Scientist: The target is a bacterial LysM domain-containing protein.

Its sequence is: MIQEYQTKEAELQAKIQDVQKVVDGLNADVKDLQGKIDAVSKELEDCQATLEKISKYVVKPGDWLSKLAEYDEVYGHGNYRRWKEIYKANTDLIKNPDLILPGWELKIPRP

The starting minibinder is: SSEIRIVELKGREYNVLYLPFDDSHNSGFEQLMDNPDVNAVIVSRDIAEDIAEKVRSHGKKAEVFELDGKGVVAIV

Computed backbone of the complex, before any changes:
């Protein structure tokens, strides 16, 4: 009688330890996955900051829309026709596409 | 409004685009590059060579002439 209860208690304690090992392994996995999520979130945040920076251009003396559309920091050489995209994105500032002023901050549409 | 006039420059005839304002740089450049009826544009003297250099960067031969105190950028 007493020996049967002591054996049953030892079996239950071993099962509790087995379950605890599984829980500890899952907790380690959650911690590892959280670390990976944090790393990817940081990369996304950095990418979004870069995109915002390249989505703007401050007009300089001597600029016109089709000229600045070809600057390396804008669309690059060969892209002078894309000035129309810049104009359409900035109709709050640009009333005449032949007249842009130094100091204006233009939105540069990106894919 | 804009118009095209035939003008002789240094013994050659050009179809010169006249724009409403001397500083119509964007319209002048785009028309010079893309309009087959135009092979020259009249602009302010101050920006004519800048436009010509931009045209040359696209592989076209361009010259700058002076007409009535203004610049004429011509594809030659």
């Amino acid at each position: 009688m007493i020996q049967e209860y002591q054996t049953k208690e030892a079996e239950l304690q071993a099962k509790i330890q087995d379950v605890q090992k599984v829980v500890d392994g899952l907790n380690a996995d959650v911690k590892d996955l959280q670390g990976k999520i944090d790393a990817v979130s940081k990369e996304l945040e950095d990418c979004q900051a870069t995109l915002e920076k390249i989505s703007k251009y401050v007009v300089k003396p001597g600029d016109w829309l089709s000229k600045l559309a070809e600057y390396d920091e804008v669309y690059g050489h060969g892209n002078y026709r894309r000035w129309k995209e810049i104009y359409k994105a900035n109709t709050d500032l640009i009333k005449n596409p032949d007249l842009i002023l130094p100091g204006w901050e233009l939105k540069i549409p990106r894919p | 409004s804009s118009e095209i006039r035939i003008v002789e420059l240094k013994g050659r005839e050009y179809n010169v685009l006249y724009l409403p304002f001397d500083d119509s740089h964007n319209s002048g450049f785009e028309q010079l590059m893309d309009n087959p009826d135009v092979n020259a544009v009249i602009v302010s003297r101050d920006i004519a060579e800048d436009i010509a250099e931009k045209v040359r960067s696209h592989g076209k031969k361009a010259e700058v002439f002076e007409l009535d105190g203004k610049g004429v950028v011509a594809i030659v």

Colleague: Every structure and binding outcome here is a computed prediction, and none is an experimental measurement.

Scientist: What happens with Glu30Asp, in the binder's first helix?

Colleague: Predicted affinity decreases. Glu30 lies against the target's Trp83, hydrogen-bonds to it and forms a salt bridge with target Lys84. Aspartate keeps the charge but is one carbon shorter, so it may offer the tryptophan less nonpolar surface. That is tentative, because the variant has no reliable modelled placement. The starting design remains the current lead.

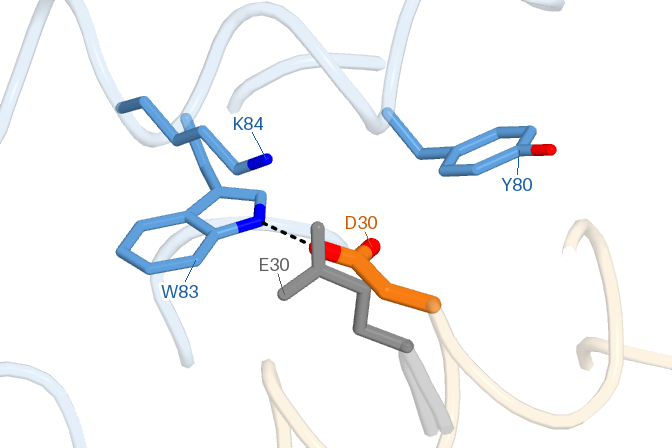
Glu30Asp is shown with the old side chain in gray, the new one in orange, and target Tyr80, Trp83 and Lys84 in blue. The close-ups each come from a single predicted structure, whose polar contacts are dashed; the text follows the consensus of the predictions, so the two can differ.

Scientist: And Ser24Ala, in the loop just before that helix?

Colleague: That gives a predicted gain. Serine rests against the target's Asp98, whereas alanine only grazes it. Elsewhere, binder Phe21 now meets Asp98 and binder Lys54 meets target Lys67, while binder Glu30 loses its hydrogen bond to target Trp83. The benefit may come from a small resettling of the interface. Ala24 is carried forward.

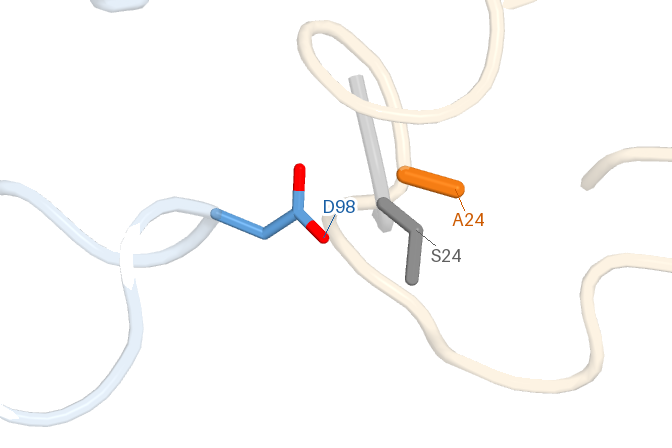
Ser24Ala is shown beside target Asp98.

Scientist: With that in place, what does Glu30Val do?

Colleague: It brings a large predicted gain and joins the current lead. The salt bridge to target Lys84 disappears, but contact with target Trp83 remains. A compact hydrophobic side chain probably suits the indole ring better than an acid, which is costly to strip of water. The salt bridge may have been worth little by comparison.

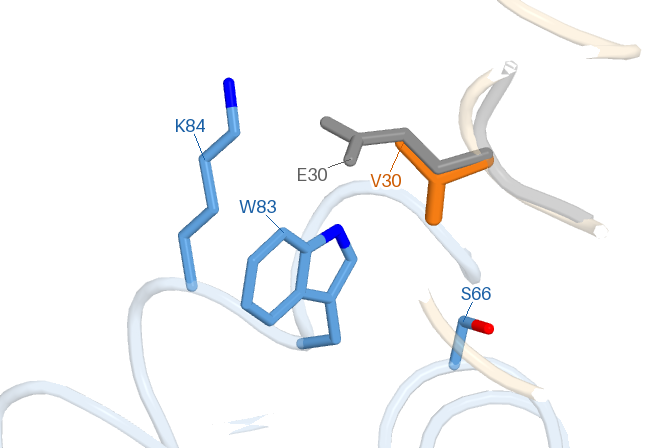
Glu30Val appears with target Ser66, Trp83 and Lys84.

Scientist: How about Asp34Ile, one turn further along the binder helix?

Colleague: The calculation strongly disfavors it. Asp34 sits against the target's Tyr80, hydrogen-bonds to it and pairs with the positive charge of target Arg81. An isoleucine side chain can make neither polar interaction, which is a likely cause, although the variant's binding geometry is uncertain.

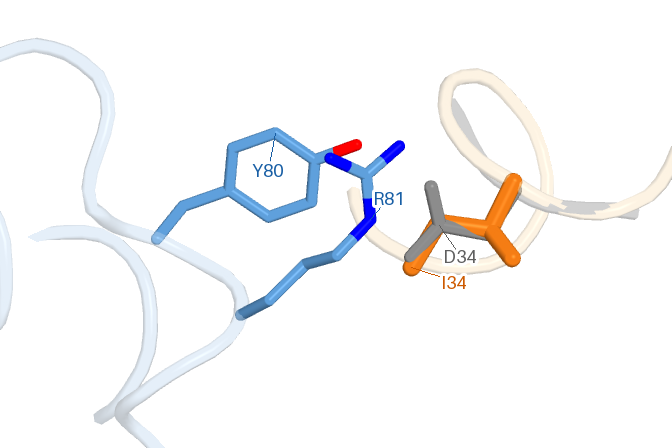
Asp34Ile is overlaid on the earlier design's pose, with target Tyr80 and Arg81.

Scientist: What about Asp34Arg?

Colleague: A large predicted loss. The swap puts a long, positive side chain where an acid faces the target's Arg81, so repulsion could replace attraction. No dependable structure of the complex emerges to confirm that reading.

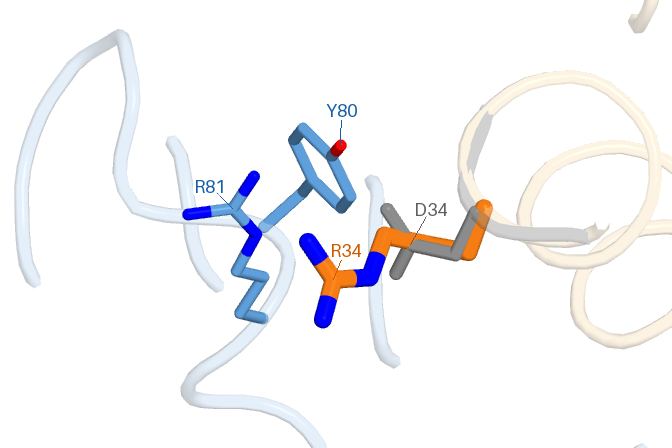
Asp34Arg is drawn with target Tyr80 and Arg81.

Scientist: And Asp34Thr?

Colleague: The predicted effect is negative, though less severe than for the previous two swaps. Threonine still touches target Tyr80, but both the hydrogen bond and the salt bridge to target Arg81 are gone. A small polar residue seems to fit here without doing the carboxylate's work. The current lead keeps Asp34.

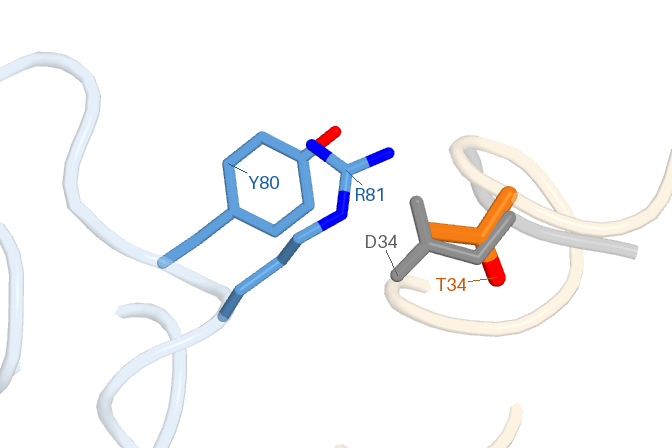
Target Tyr80 and Arg81 accompany Asp34Thr.

Scientist: Staying in the first helix, how does Phe29Glu fare?

Colleague: Predicted affinity decreases sharply. In the current lead, Phe29 lies against the target's Ser66 and Tyr80. Glutamate instead hydrogen-bonds to target Trp64 and Ser66, and binder Asp34 gains contact with target Arg81. However, the new acid sits near the target's Glu70. Losing the ring and bringing like charges together probably outweigh the added hydrogen bonds.

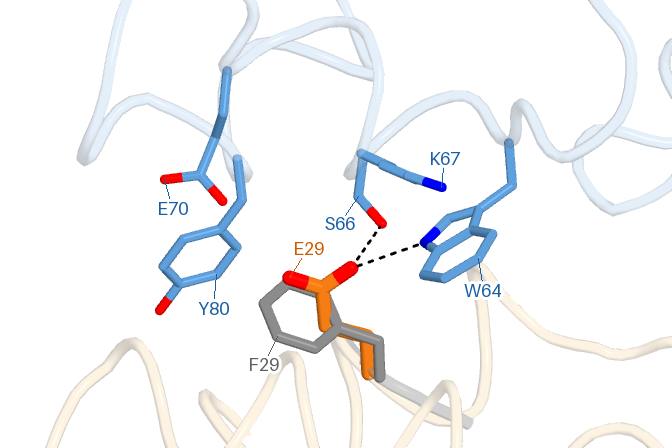
Phe29Glu is shown among target Trp64, Ser66, Lys67, Glu70 and Tyr80.

Scientist: What if the swap is Phe29Val?

Colleague: That is also strongly disfavored by the calculation. Valine touches target Trp64 but no longer reaches Ser66 or Tyr80. Binder Asp34 again gains contact with target Arg81, while binder His58 parts from target His77. Hydrophobicity alone appears insufficient, and the reach of the ring may matter, so Phe29 stays.

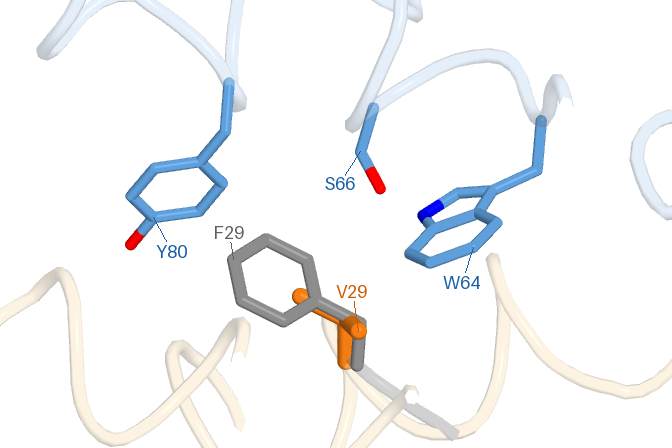
Phe29Val appears with target Trp64, Ser66 and Tyr80.

Scientist: In the binder's second helix, what does Asp50Thr do?

Colleague: Predicted binding is essentially unchanged. Either residue rests against the target's Trp64, although binder Lys54 loses its contact with that ring in the variant. Asp50 has no salt bridge to the target, which may explain why its charge is dispensable. The swap is not carried forward.

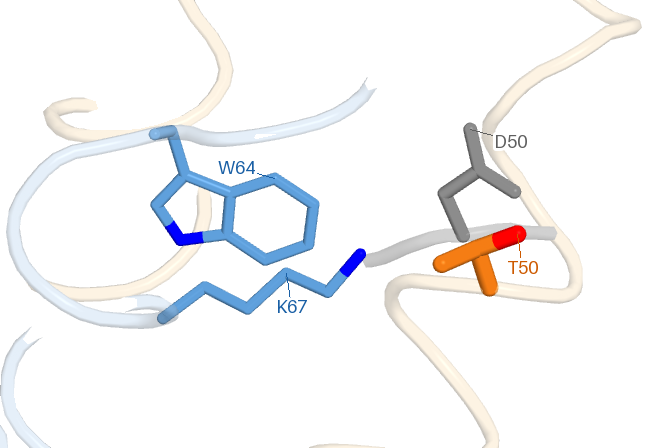
Asp50Thr is drawn with target Trp64 and Lys67.

Scientist: And His25Ala, at the start of the first helix?

Colleague: The calculation favors it, and Ala25 enters the current lead. Histidine and alanine both contact the target's Trp64, so the contacts alone don't explain the gain. Possibly a methyl group is enough beside that ring, and alanine's preference for helices helps hold this segment in shape.

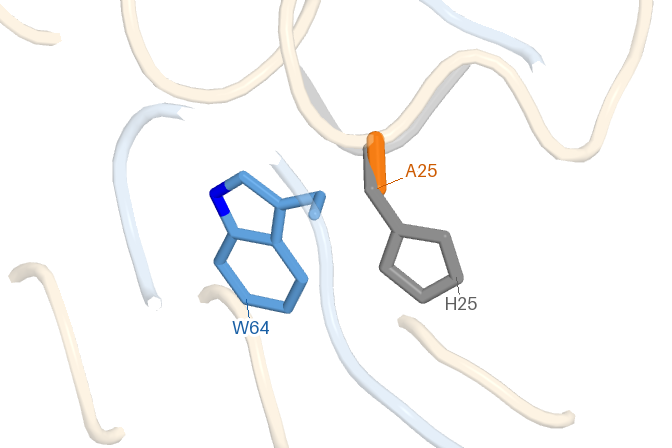
His25Ala is shown beside target Trp64.

Scientist: What comes of Lys54Arg, in the second helix?

Colleague: The predicted effect is neutral. Lysine lies along the target's Trp64 and Glu70 and forms a salt bridge with the latter. Arginine fits less snugly against Glu70 but preserves the bridge and the tryptophan contact. Either long, positive side chain seems able to serve, and the current lead retains lysine.

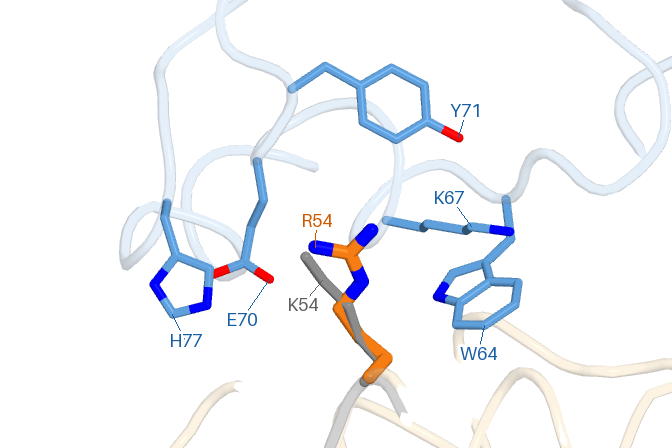
Lys54Arg appears among target Trp64, Lys67, Glu70, Tyr71 and His77.

Scientist: Back in the first helix, how does Met33Phe compare?

Colleague: It produces a large predicted loss. Both side chains touch the target's Tyr80. Elsewhere, binder Lys54 gains contact with target Lys67, and the backbone of binder Ser57 loses its hydrogen bond to target His77. A rigid ring may shift the interface where flexible methionine adapts, though these modest changes don't fully account for the size of the loss.

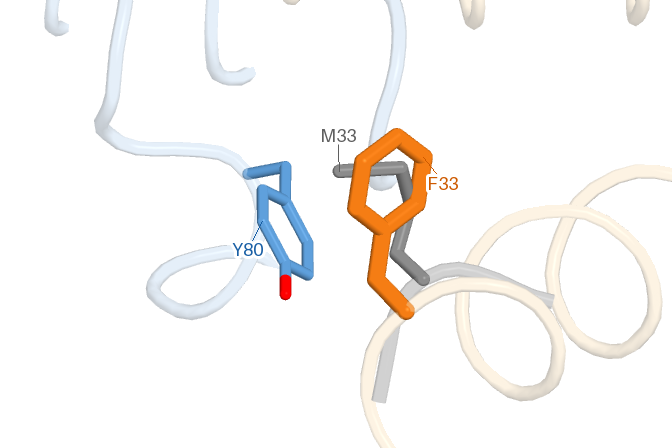
Met33Phe is drawn with target Tyr80.

Scientist: What does Asp34Leu give?

Colleague: The predicted effect is strongly negative. Leucine finds no consistent partner on the target, so the aspartate's interactions with target Tyr80 and Arg81 vanish. The backbone hydrogen bond from binder Ser57 to target His77 goes too. Leucine resembles aspartate in shape, which suggests that this position depends on the acidic group.

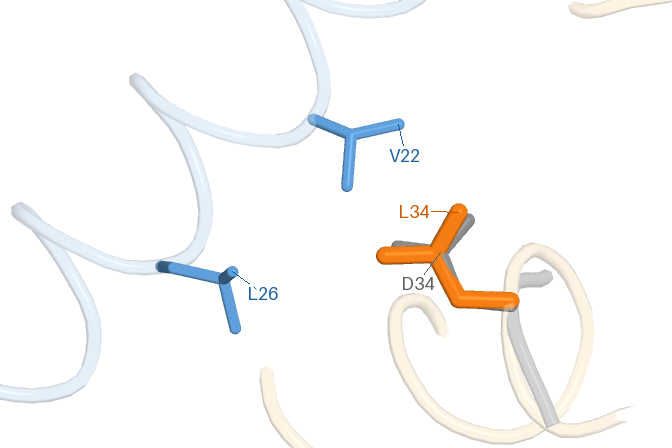
Asp34Leu is shown with the old binder overlaid on the new pose, along with target Val22 and Leu26.

Scientist: How about Asn26Ile, early in the first helix?

Colleague: Predicted affinity decreases steeply. Asn26 nestles against the target's Trp64 and Trp83 and hydrogen-bonds to both the backbone and side chain of target Ser66. Isoleucine keeps Trp83 and a backbone hydrogen bond to target Asp98, and leans on target Leu65, Pro97 and Asp98, but it gives up Trp64 and Ser66.

Its neighbors adjust as well. Binder Ala25 gains a backbone hydrogen bond to Asp98 as binder Ser27 loses one, and binder Val30 reaches target Tyr80. Binder Ala24 and Phe29 separate from target Asp98 and Trp64, respectively. The new nonpolar contacts apparently cannot replace an amide that both donates and accepts hydrogen bonds. Asn26 stays.

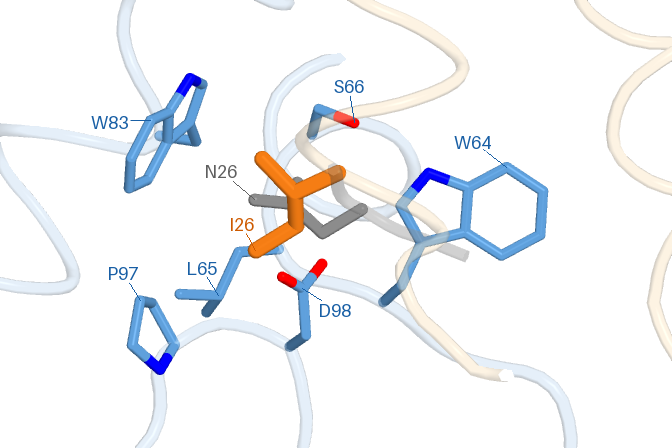
Asn26Ile appears among target Trp64, Leu65, Ser66, Trp83, Pro97 and Asp98.

Scientist: What is the result for Phe29Ile?

Colleague: A large predicted loss. In the current lead, the phenyl ring spans the target's Trp64, Ser66 and Tyr80. The isoleucine variant cannot be placed with confidence, so its contacts are unknown. As with valine, a branched aliphatic side chain is probably a poor substitute for a broad, flat ring.

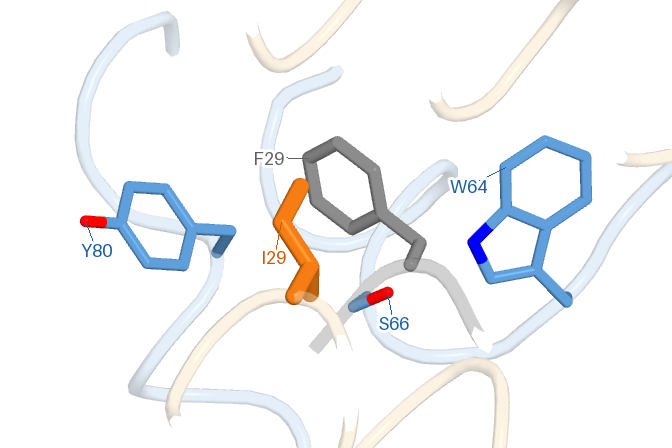
Phe29Ile is shown with target Trp64, Ser66 and Tyr80.

Scientist: And His58Thr, in the second helix?

Colleague: It is disfavored by the calculation. His58 hydrogen-bonds to the target's Glu70 and sits against target His77 and Tyr80, while threonine makes no lasting contact. Binder Ser57 also loses its backbone hydrogen bond to His77, although binder Lys54 picks up target Lys67. Threonine is probably too short to bridge this patch, and the current lead keeps histidine.

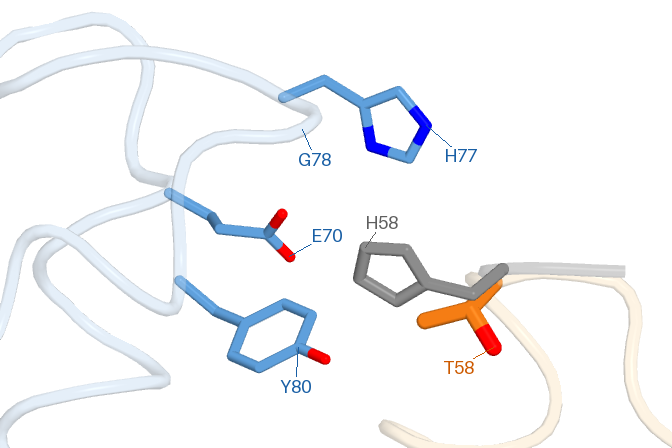
His58Thr is drawn with target Glu70, His77, Gly78 and Tyr80.

Scientist: What happens with Met33Leu?

Colleague: Predicted affinity decreases greatly, so Met33 is retained. Methionine lies against the target's Tyr80, but the leucine variant yields no trustworthy arrangement to compare with it. Taken with the phenylalanine result, this suggests that a slender, flexible chain fits here better than a branched or aromatic one.

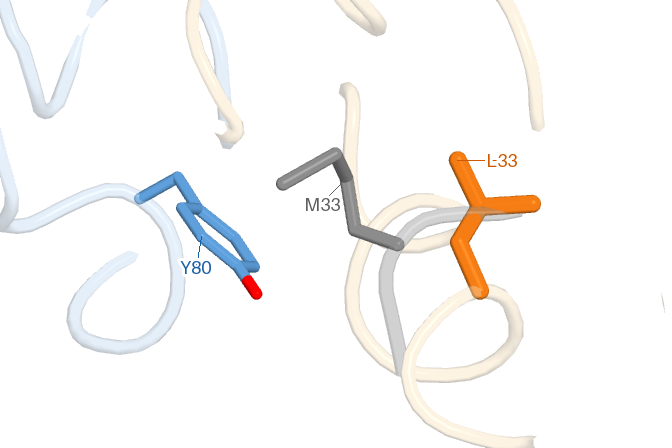
Met33Leu is overlaid on the earlier design's pose, with target Tyr80.

Scientist: Which design ranks highest overall?

Colleague: The one combining Ser24Ala, His25Ala and Glu30Val. It shows a large predicted gain over the start, and its interface is modelled with confidence.

Its sequence is: SSEIRIVELKGREYNVLYLPFDDAANSGFVQLMDNPDVNAVIVSRDIAEDIAEKVRSHGKKAEVFELDGKGVVAIV

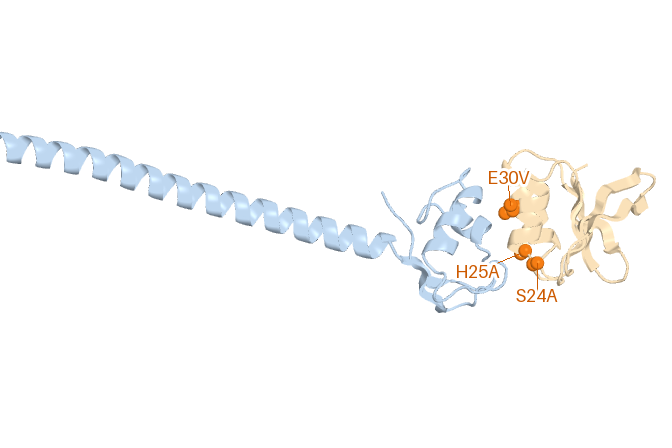
The whole final complex is shown with the target in pale blue, the binder in pale orange and the side chains that differ from the start as orange spheres.

Scientist: So what does this target want from a binder?

Colleague: The predictions favor a helix that covers the target's Trp64, Tyr80 and Trp83, with a polar anchor near each end. On the binder, those anchors are Asn26, whose amide engages target Ser66, and Asp34, whose acid engages target Tyr80 and Arg81. Between them, the favored binder residues are an aromatic ring at 29, a compact hydrophobic valine at 30 and a flexible methionine at 33. Alanine is preferred to the starting residues at 24 and 25.

In the binder's second helix, the calculation favors histidine at 58, reaching target Glu70, His77 and Tyr80. It accepts lysine or arginine at binder position 54, and aspartate or threonine at 50.

The predictions argue against acids at binder positions 29 and 30, against trading either anchor for a hydrophobic residue, and against a positive charge facing target Arg81. They also warn against treating hydrophobic residues as interchangeable, since at binder positions 29 and 33 every nonpolar replacement tried brings a large predicted loss.